Side-chain changes in a nanobody against a bacterial ABM domain-containing protein

Target, an ABM domain-containing protein from bacteria: MYVTELLSWQAKDKVTDQAMVLAVEAMLDDLRSLPGFLFQNLSKDSQDNWVEVYFWRTAEDAHQSNERMANKASLQQLMQLIKPESLKMEVMTPLQDSGFFLKNNISL

Starting nanobody, numbered sequentially along its chain: QLQLVESGGGLVQAGGSMRLSCAASGSIPTPYSGWHRQAPGKQRELVAAIVYAVIVYDDSVKGRFTISRDNTKNTVYLQMNSLKVEDTAVYYCARVVKQREGKTYWGQGTQVTVSS

Computed backbone of the complex, before any changes:
Amino acid sequence: MYVTELLSWQAKDKVTDQAMVLAVEAMLDDLRSLPGFLFQNLSKDSQDNWVEVYFWRTAEDAHQSNERMANKASLQQLMQLIKPESLKMEVMTPLQDSGFFLKNNISL
Amino acid sequence: QLQLVESGGGLVQAGGSMRLSCAASGSIPTPYSGWHRQAPGKQRELVAAIVYAVIVYDDSVKGRFTISRDNTKNTVYLQMNSLKVEDTAVYYCARVVKQREGKTYWGQGTQVTVSS
Repeated sequence: MYVTELLSWQAKDKVTDQAMVLAVEAMLDDLRSLPGFLFQNLSKDSQDNWVEVYFWRTAEDAHQSNERMANKASLQQLMQLIKPESLKMEVMTPLQDSGFFLKNNISL
Repeated sequence: QLQLVESGGGLVQAGGSMRLSCAASGSIPTPYSGWHRQAPGKQRELVAAIVYAVIVYDDSVKGRFTISRDNTKNTVYLQMNSLKVEDTAVYYCARVVKQREGKTYWGQGTQVTVSS
């Protein structure tokens, strides 16, 4: 069993797409060290909202990741690029999937 | 419906300290809690915020202002130290609730005046 975490935000004025991508990439070492981390990607929708998808082993791992990352320099630098009032976060339980983790030998 | 009441503003001399409070009525979770300010003739701008577990500050107040919250009182505080004349503004607290596309609720504002 795993959970999905969806985040979205708007960038501050004059923040380039490359700067945002690099700032999110700079978190990966910190994220990979967290309990329950499985997957992360970053996309941008057609309305210039940034969207990040995570998979975590448990809802507790997802919720605790916020506190575990809060003082990391990588996240603090990312937060300087975003409009913090625009940040949305939701943790969801999957009801169906295509079996990606099992098919790719990822133990849940 | 969420209502916000700011308190703690007033007149202070430069170099002084002041603490603002923002009490929220209701029990609706608000992942964003923040302070914004508007000086005469300027646009409202962010001062400090708590976004989920992350605390952010505008560069002009880092090291001088501290945001905190007391969840048992549903209250957010702004401790302002080493105040400068340029900190003079109306300070507004803001909360964003998750349930309506992140709808923002604002307090009525409290005046902070820093005299030299």

All structures and changes in binding described here are computed, not measured.

1. What happens with Y to V at position 52, in the binder's CDR2? Prediction: The variant comes out behind the starting design. Y52 lies against target L87 and M89 and hydrogen-bonds to the M89 backbone. Valine is shorter and has no hydroxyl, which may explain the loss, though the variant cannot be placed reliably on the target.

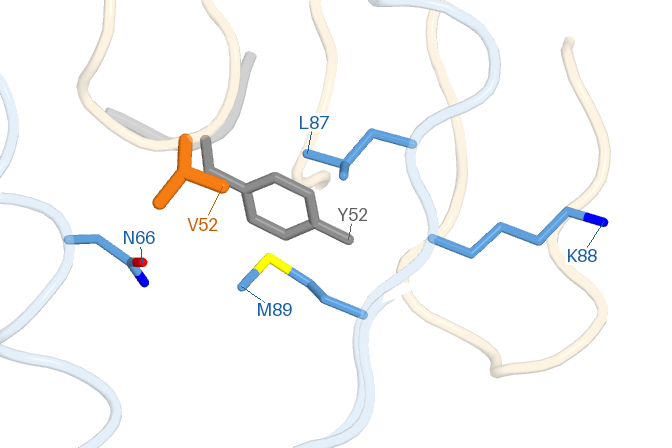
Y to V at position 52 near target L87 and M89, with the old side chain gray, the new one orange and target residues blue. These views use one predicted model apiece and draw its polar contacts as dashes; the text goes by what most predictions agree on, which may be fewer bonds.

2. What about Y to M at position 32 in CDR1, together with Y to L at position 57 in CDR2? Prediction: The calculation strongly disfavors the pair. Binder Y32 rests on target P84 and E85, while Y57 only grazes target Q80. No dependable bound structure emerges, and the effects of the two changes cannot be separated.

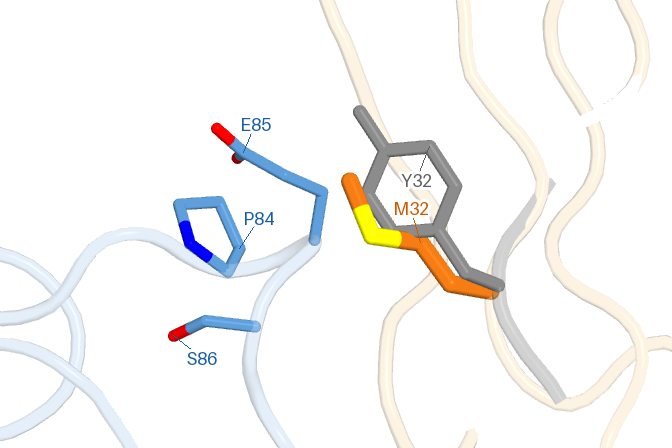
Y to M at position 32, overlaid on the earlier design's pose, near target P84, E85 and S86.

3. How does Y to N at position 52 fare? Prediction: Computed affinity decreases sharply. Asparagine can form hydrogen bonds, but it is probably too short to reach the target M89 backbone as tyrosine does, and it offers little nonpolar surface to target L87. Its own contacts remain uncertain.

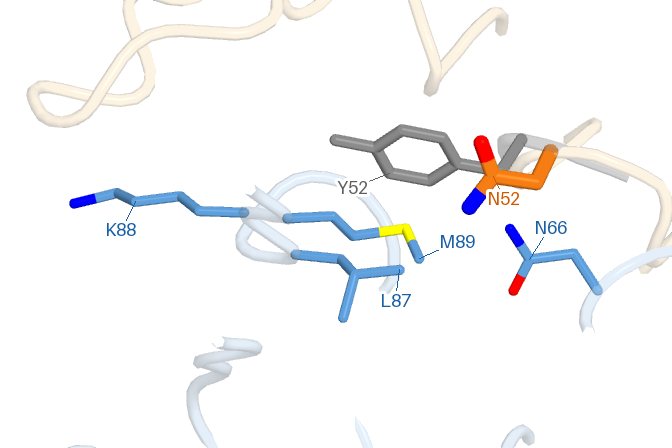
Y to N at position 52, with target N66, L87, K88 and M89.

4. What follows from Y to F at position 52 plus K to V at position 98, in CDR3? Prediction: The combination is expected to hurt considerably. Phenylalanine keeps the ring but lacks the hydroxyl that can bond to the target M89 backbone. Binder K98 only brushes target M89 and E90. The missing hydroxyl is a plausible cause, but there is no trustworthy model of the complex, and valine may contribute.

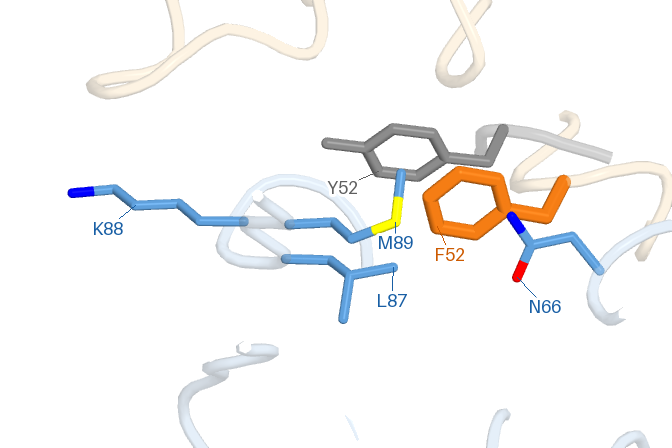
Y to F at position 52, beside target L87, K88 and M89.

5. How does binding respond to Y to W at position 52 with E to D at position 101, in CDR3? Prediction: The variant comes out far behind. Tryptophan is bulkier than tyrosine and places its hydrogen-bond donor differently, so it may fit poorly against target L87 and M89. Binder E101 has only marginal contact with target K88. Neither new side chain can be located with confidence, and neither change is isolated.

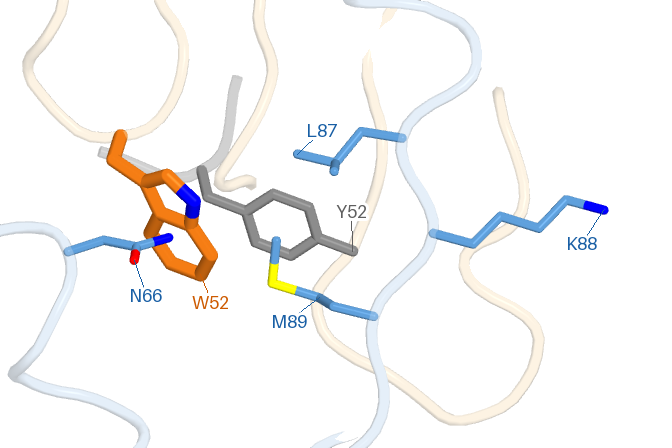
Y to W at position 52, near target L87, K88 and M89.

6. What does Y to N at position 32 do? Prediction: Computed affinity is essentially unchanged. The ring's packing against target P84 and E85 gives way to hydrogen bonds with the backbone of target P84 and L87, while binder V54 loses touch with target M79. The new bonds may offset the lost packing. The change is not carried forward.

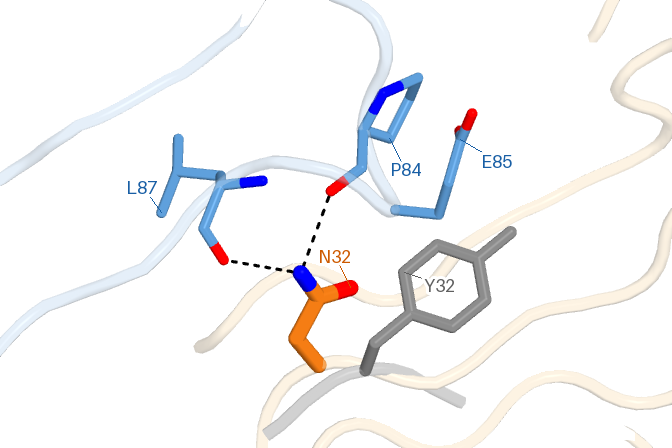
Y to N at position 32, with target P84, E85 and L87.

7. What about Y to W at position 32? Prediction: The change is expected to hurt. Tyrosine fits against the target's helical P84 and E85, where the larger double ring may lack room. That is an inference, since the calculation does not settle on a binding position for this variant.

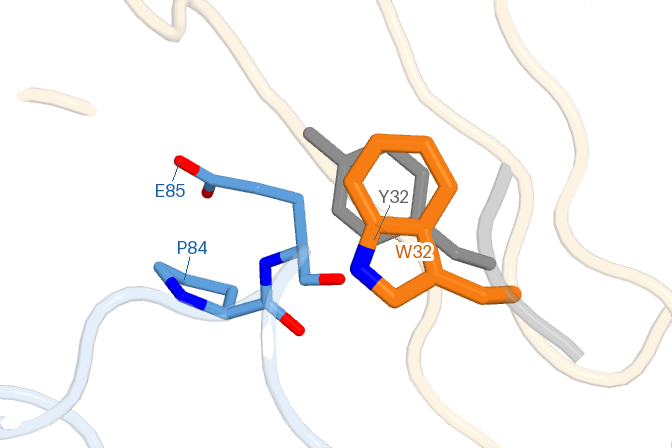
Y to W at position 32, beside target P84 and E85.

8. What is the effect of A to S at position 53, in CDR2? Prediction: The variant comes out about level with the best design so far. Alanine sits against the target helix at N66 and E67, whereas serine only skims target A70. Binder V54 also loses its contact with target M79. These contacts seem to matter little here, and alanine stays.

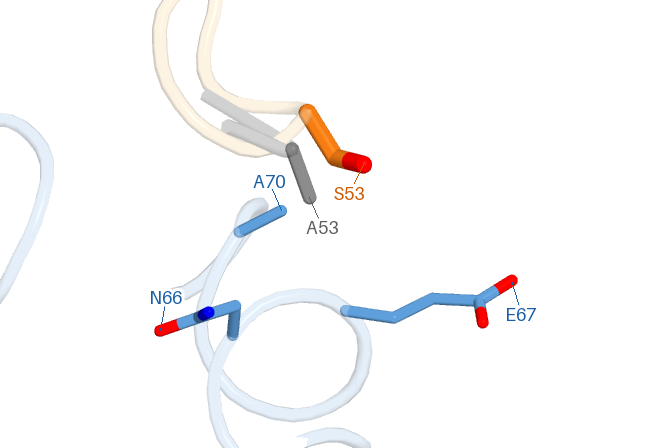
A to S at position 53, with target N66, E67 and A70.

9. How do Y to R at position 32 and Y to M at position 52 fare together? Prediction: They are predicted to diminish binding greatly. Flexible chains replace the rings that cover target P84, E85, L87 and M89, and methionine cannot reproduce the hydroxyl's hydrogen bond. Arginine could in principle pair with target E85, but no reliable structure supports this or shows which change costs more.

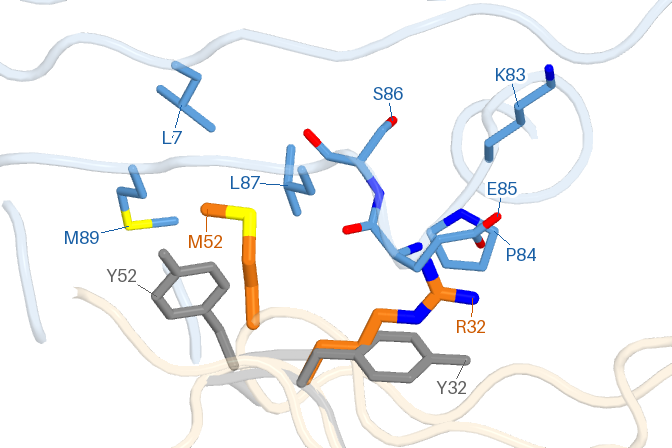
Y to R at position 32 and Y to M at position 52, overlaid on the earlier design's pose, near target P84, E85, L87 and M89.

10. What happens with V to F at position 51, in CDR2? Prediction: The calculation disfavors it. Valine nestles against target P84 and L87. Phenylalanine is also nonpolar but much larger, so crowding is a possible explanation, although the ring's placement is unresolved.

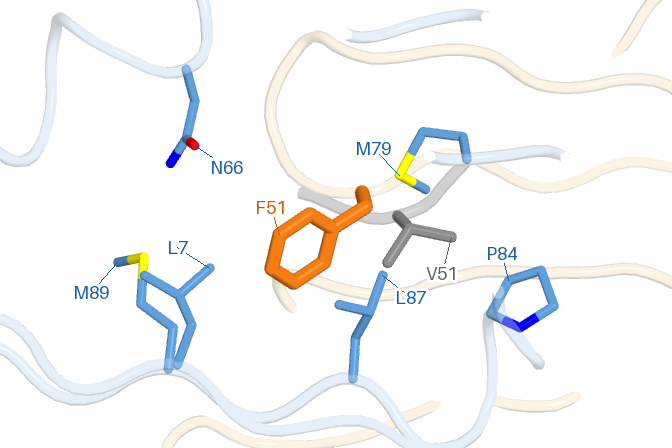
V to F at position 51, among target M79, P84, L87 and M89.

11. What does Y to D at position 52 do? Prediction: Modelled affinity decreases. Aspartate is short and negatively charged, probably a poor match for the nonpolar target L87 and M89, and its side chain normally cannot donate a hydrogen bond as tyrosine's does. Its contacts cannot be assigned, and the starting design remains the best design so far.

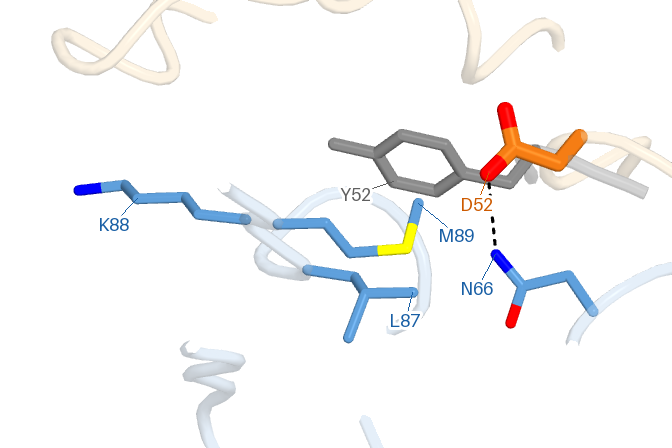
Y to D at position 52, near target N66, L87 and M89.

12. What comes of combining Y to N at position 32 with Y to F at position 52? Prediction: The variant falls far behind. It yields no convincing complex to compare with the tyrosines' contacts at target P84, E85, L87 and M89. Because binder N32 alone is neutral in variant 6, suspicion falls on the hydroxyl lost at position 52, though the changes may interact.

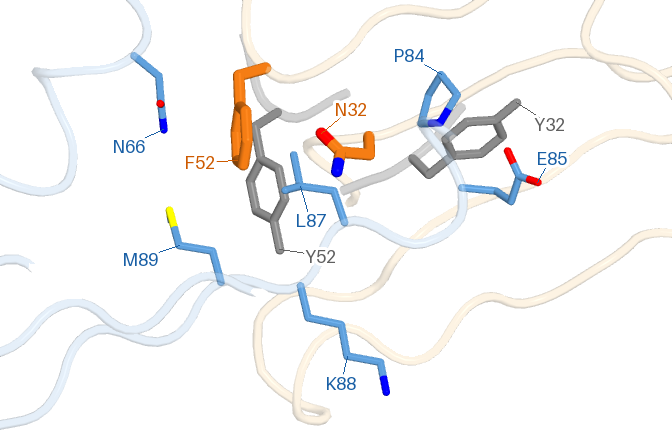
Y to N at position 32 and Y to F at position 52, with target P84, E85, L87 and M89.

13. What about K to Q at position 98 with G to N at position 102, both in CDR3? Prediction: The pair is predicted to boost binding greatly. Both old residues make only glancing contact. Now Q98 hydrogen-bonds to the backbone of target M89, N102 bonds to the backbone of target E85 and L87, and both lie against target K88. Neutral amides appear well suited to this accessible backbone, though neither change can take sole credit. Binder V96 also gains contact with target E85, and the binder's R100 backbone bonds to target K88, while binder V51 and V54 release target P84 and M79, respectively. Both changes are carried forward.

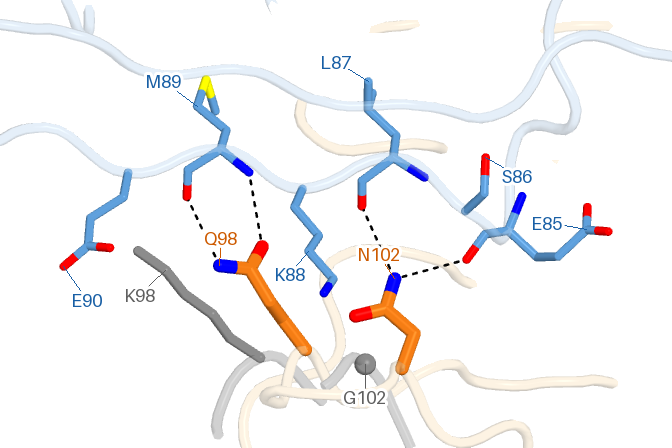
K to Q at position 98 and G to N at position 102, along target E85 through E90.

14. How does V to P at position 51 fare? Prediction: It comes out behind the best design so far, variant 13. There, valine touches target M79 and L87, whereas proline touches M79 and P84. Binder Y52 loses its bond to the target M89 backbone, and binder A53 leaves target N66 and E67. Proline's constrained backbone may reshape CDR2 and displace these neighbors.

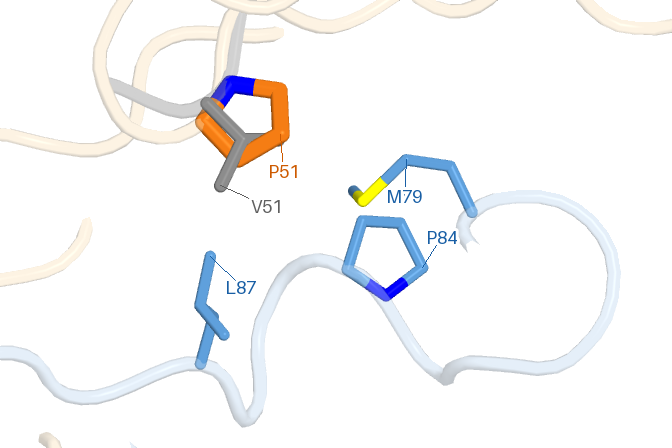
V to P at position 51, with target M79, P84 and L87.

15. What follows from V to M at position 56, in CDR2, plus N to S at position 102? Prediction: Computed affinity decreases. Methionine keeps valine's contact with target M79 and adds P84, and binder V54 regains target M79. Serine, however, lacks asparagine's bonds to target E85 and L87 and hardly reaches K88, which also loses its bond to the binder's R100 backbone. The CDR3 losses probably outweigh the added packing.

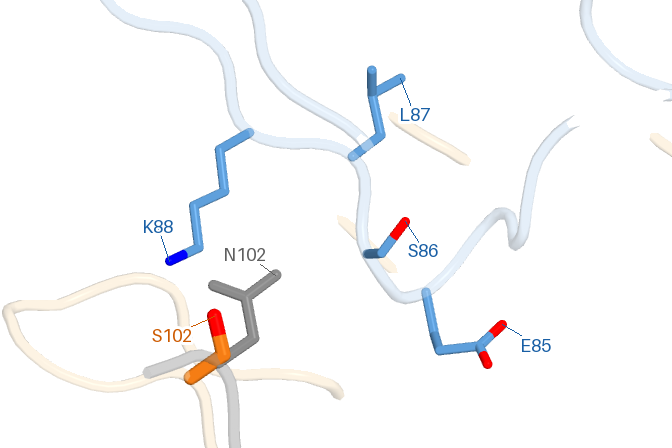
N to S at position 102, near target E85, S86, L87 and K88.

16. What is the effect of T to S at position 30 with Y to L at position 32, both in CDR1? Prediction: The pair is disfavored by the calculation. Position 30 has no lasting target contact before or after. Leucine meets target E85 and L87 instead of P84 and E85, and the binder's framework residue L46 picks up P84. Binder Y52 again loses its bond to the target M89 backbone, which may account for the decline.

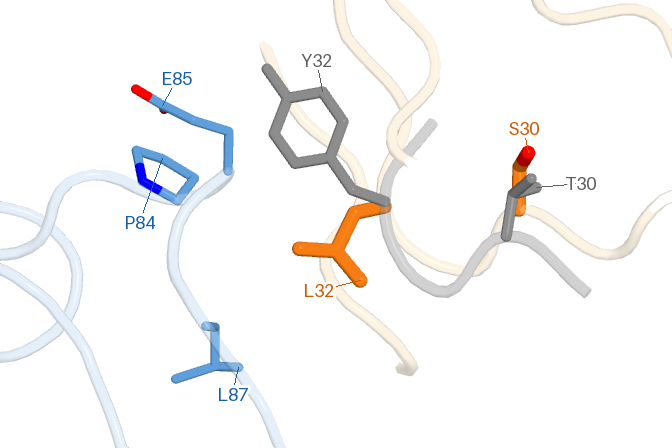
T to S at position 30 and Y to L at position 32, with target P84, E85 and L87.

17. What does V to L at position 56 do? Prediction: The change is expected to help. In the best design so far, valine reaches only target M79, while leucine spans M79 and P84. The longer nonpolar side chain seems to cover this hydrophobic patch more fully. Methionine makes the same contacts in variant 15, which adds to the suspicion that serine is the problem there. Leucine is kept.

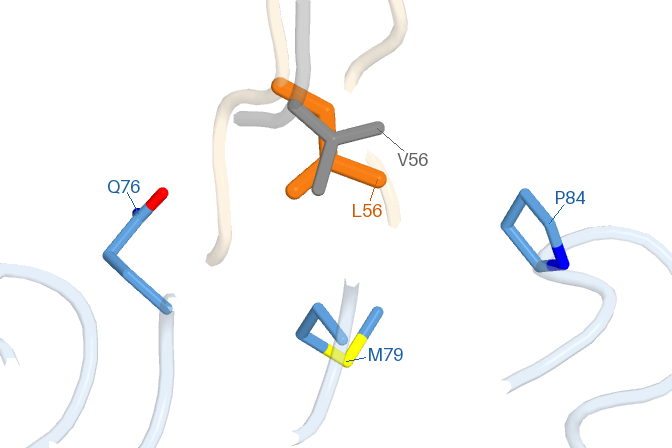
V to L at position 56, beside target Q76, M79 and P84.

18. How do Y to F at position 32 and Q to G at position 99, in CDR3, fare together? Prediction: The variant comes out ahead of variant 17, and both changes are kept. Phenylalanine rests on target P84 and E85 just as tyrosine does, and binder position 99 bonds to target K88 through its own backbone either way. These unchanged contacts do not explain the gain or show which change supplies it.

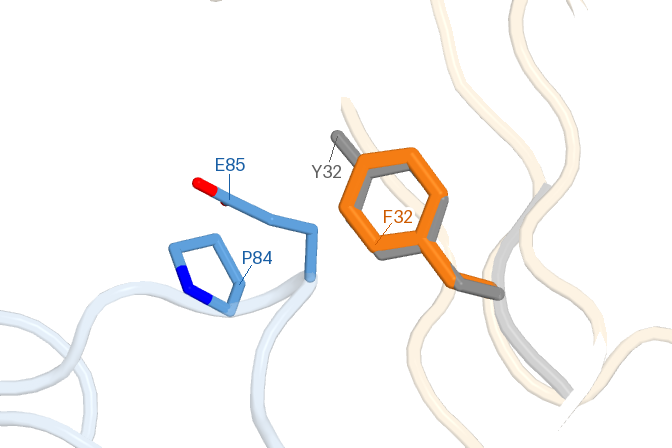
Y to F at position 32, with target P84 and E85.

The best design overall is variant 18, far ahead of the start in the prediction and with a confidently modelled interface. It differs from the start by carrying F32, L56, Q98, G99 and N102.

Final sequence: QLQLVESGGGLVQAGGSMRLSCAASGSIPTPFSGWHRQAPGKQRELVAAIVYAVILYDDSVKGRFTISRDNTKNTVYLQMNSLKVEDTAVYYCARVVQGRENKTYWGQGTQVTVSS

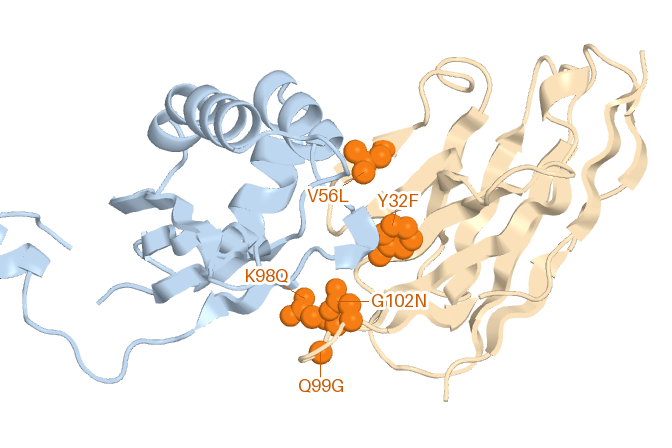
The final complex, with the target pale blue, the binder pale orange and side chains that differ from the start as orange spheres.

Against this target, the predictions favor a binder that hydrogen-bonds to the backbone from E85 to M89 and covers the nonpolar side chains nearby. Tyrosine at binder position 52 does both. The amides of binder Q98 and N102, favored as a pair, add backbone bonds and lie against target K88, which also bonds to the binder's backbone at positions 99 and 100.

Around these bonds, the calculation favors nonpolar side chains of fitting size: valine at binder position 51 against target M79 and L87, and leucine at 56 across target M79 and P84. Phenylalanine at 32, on target P84 and E85, is favored alongside glycine at 99, although the starting design also tolerates asparagine at 32 or serine at 53.

The predictions argue against replacing binder Y52, since every variant that does so falls behind, and against changes elsewhere that break its hydrogen bond. They also disfavor tryptophan at 32, phenylalanine or proline at 51 and, less certainly, shortening N102 to serine.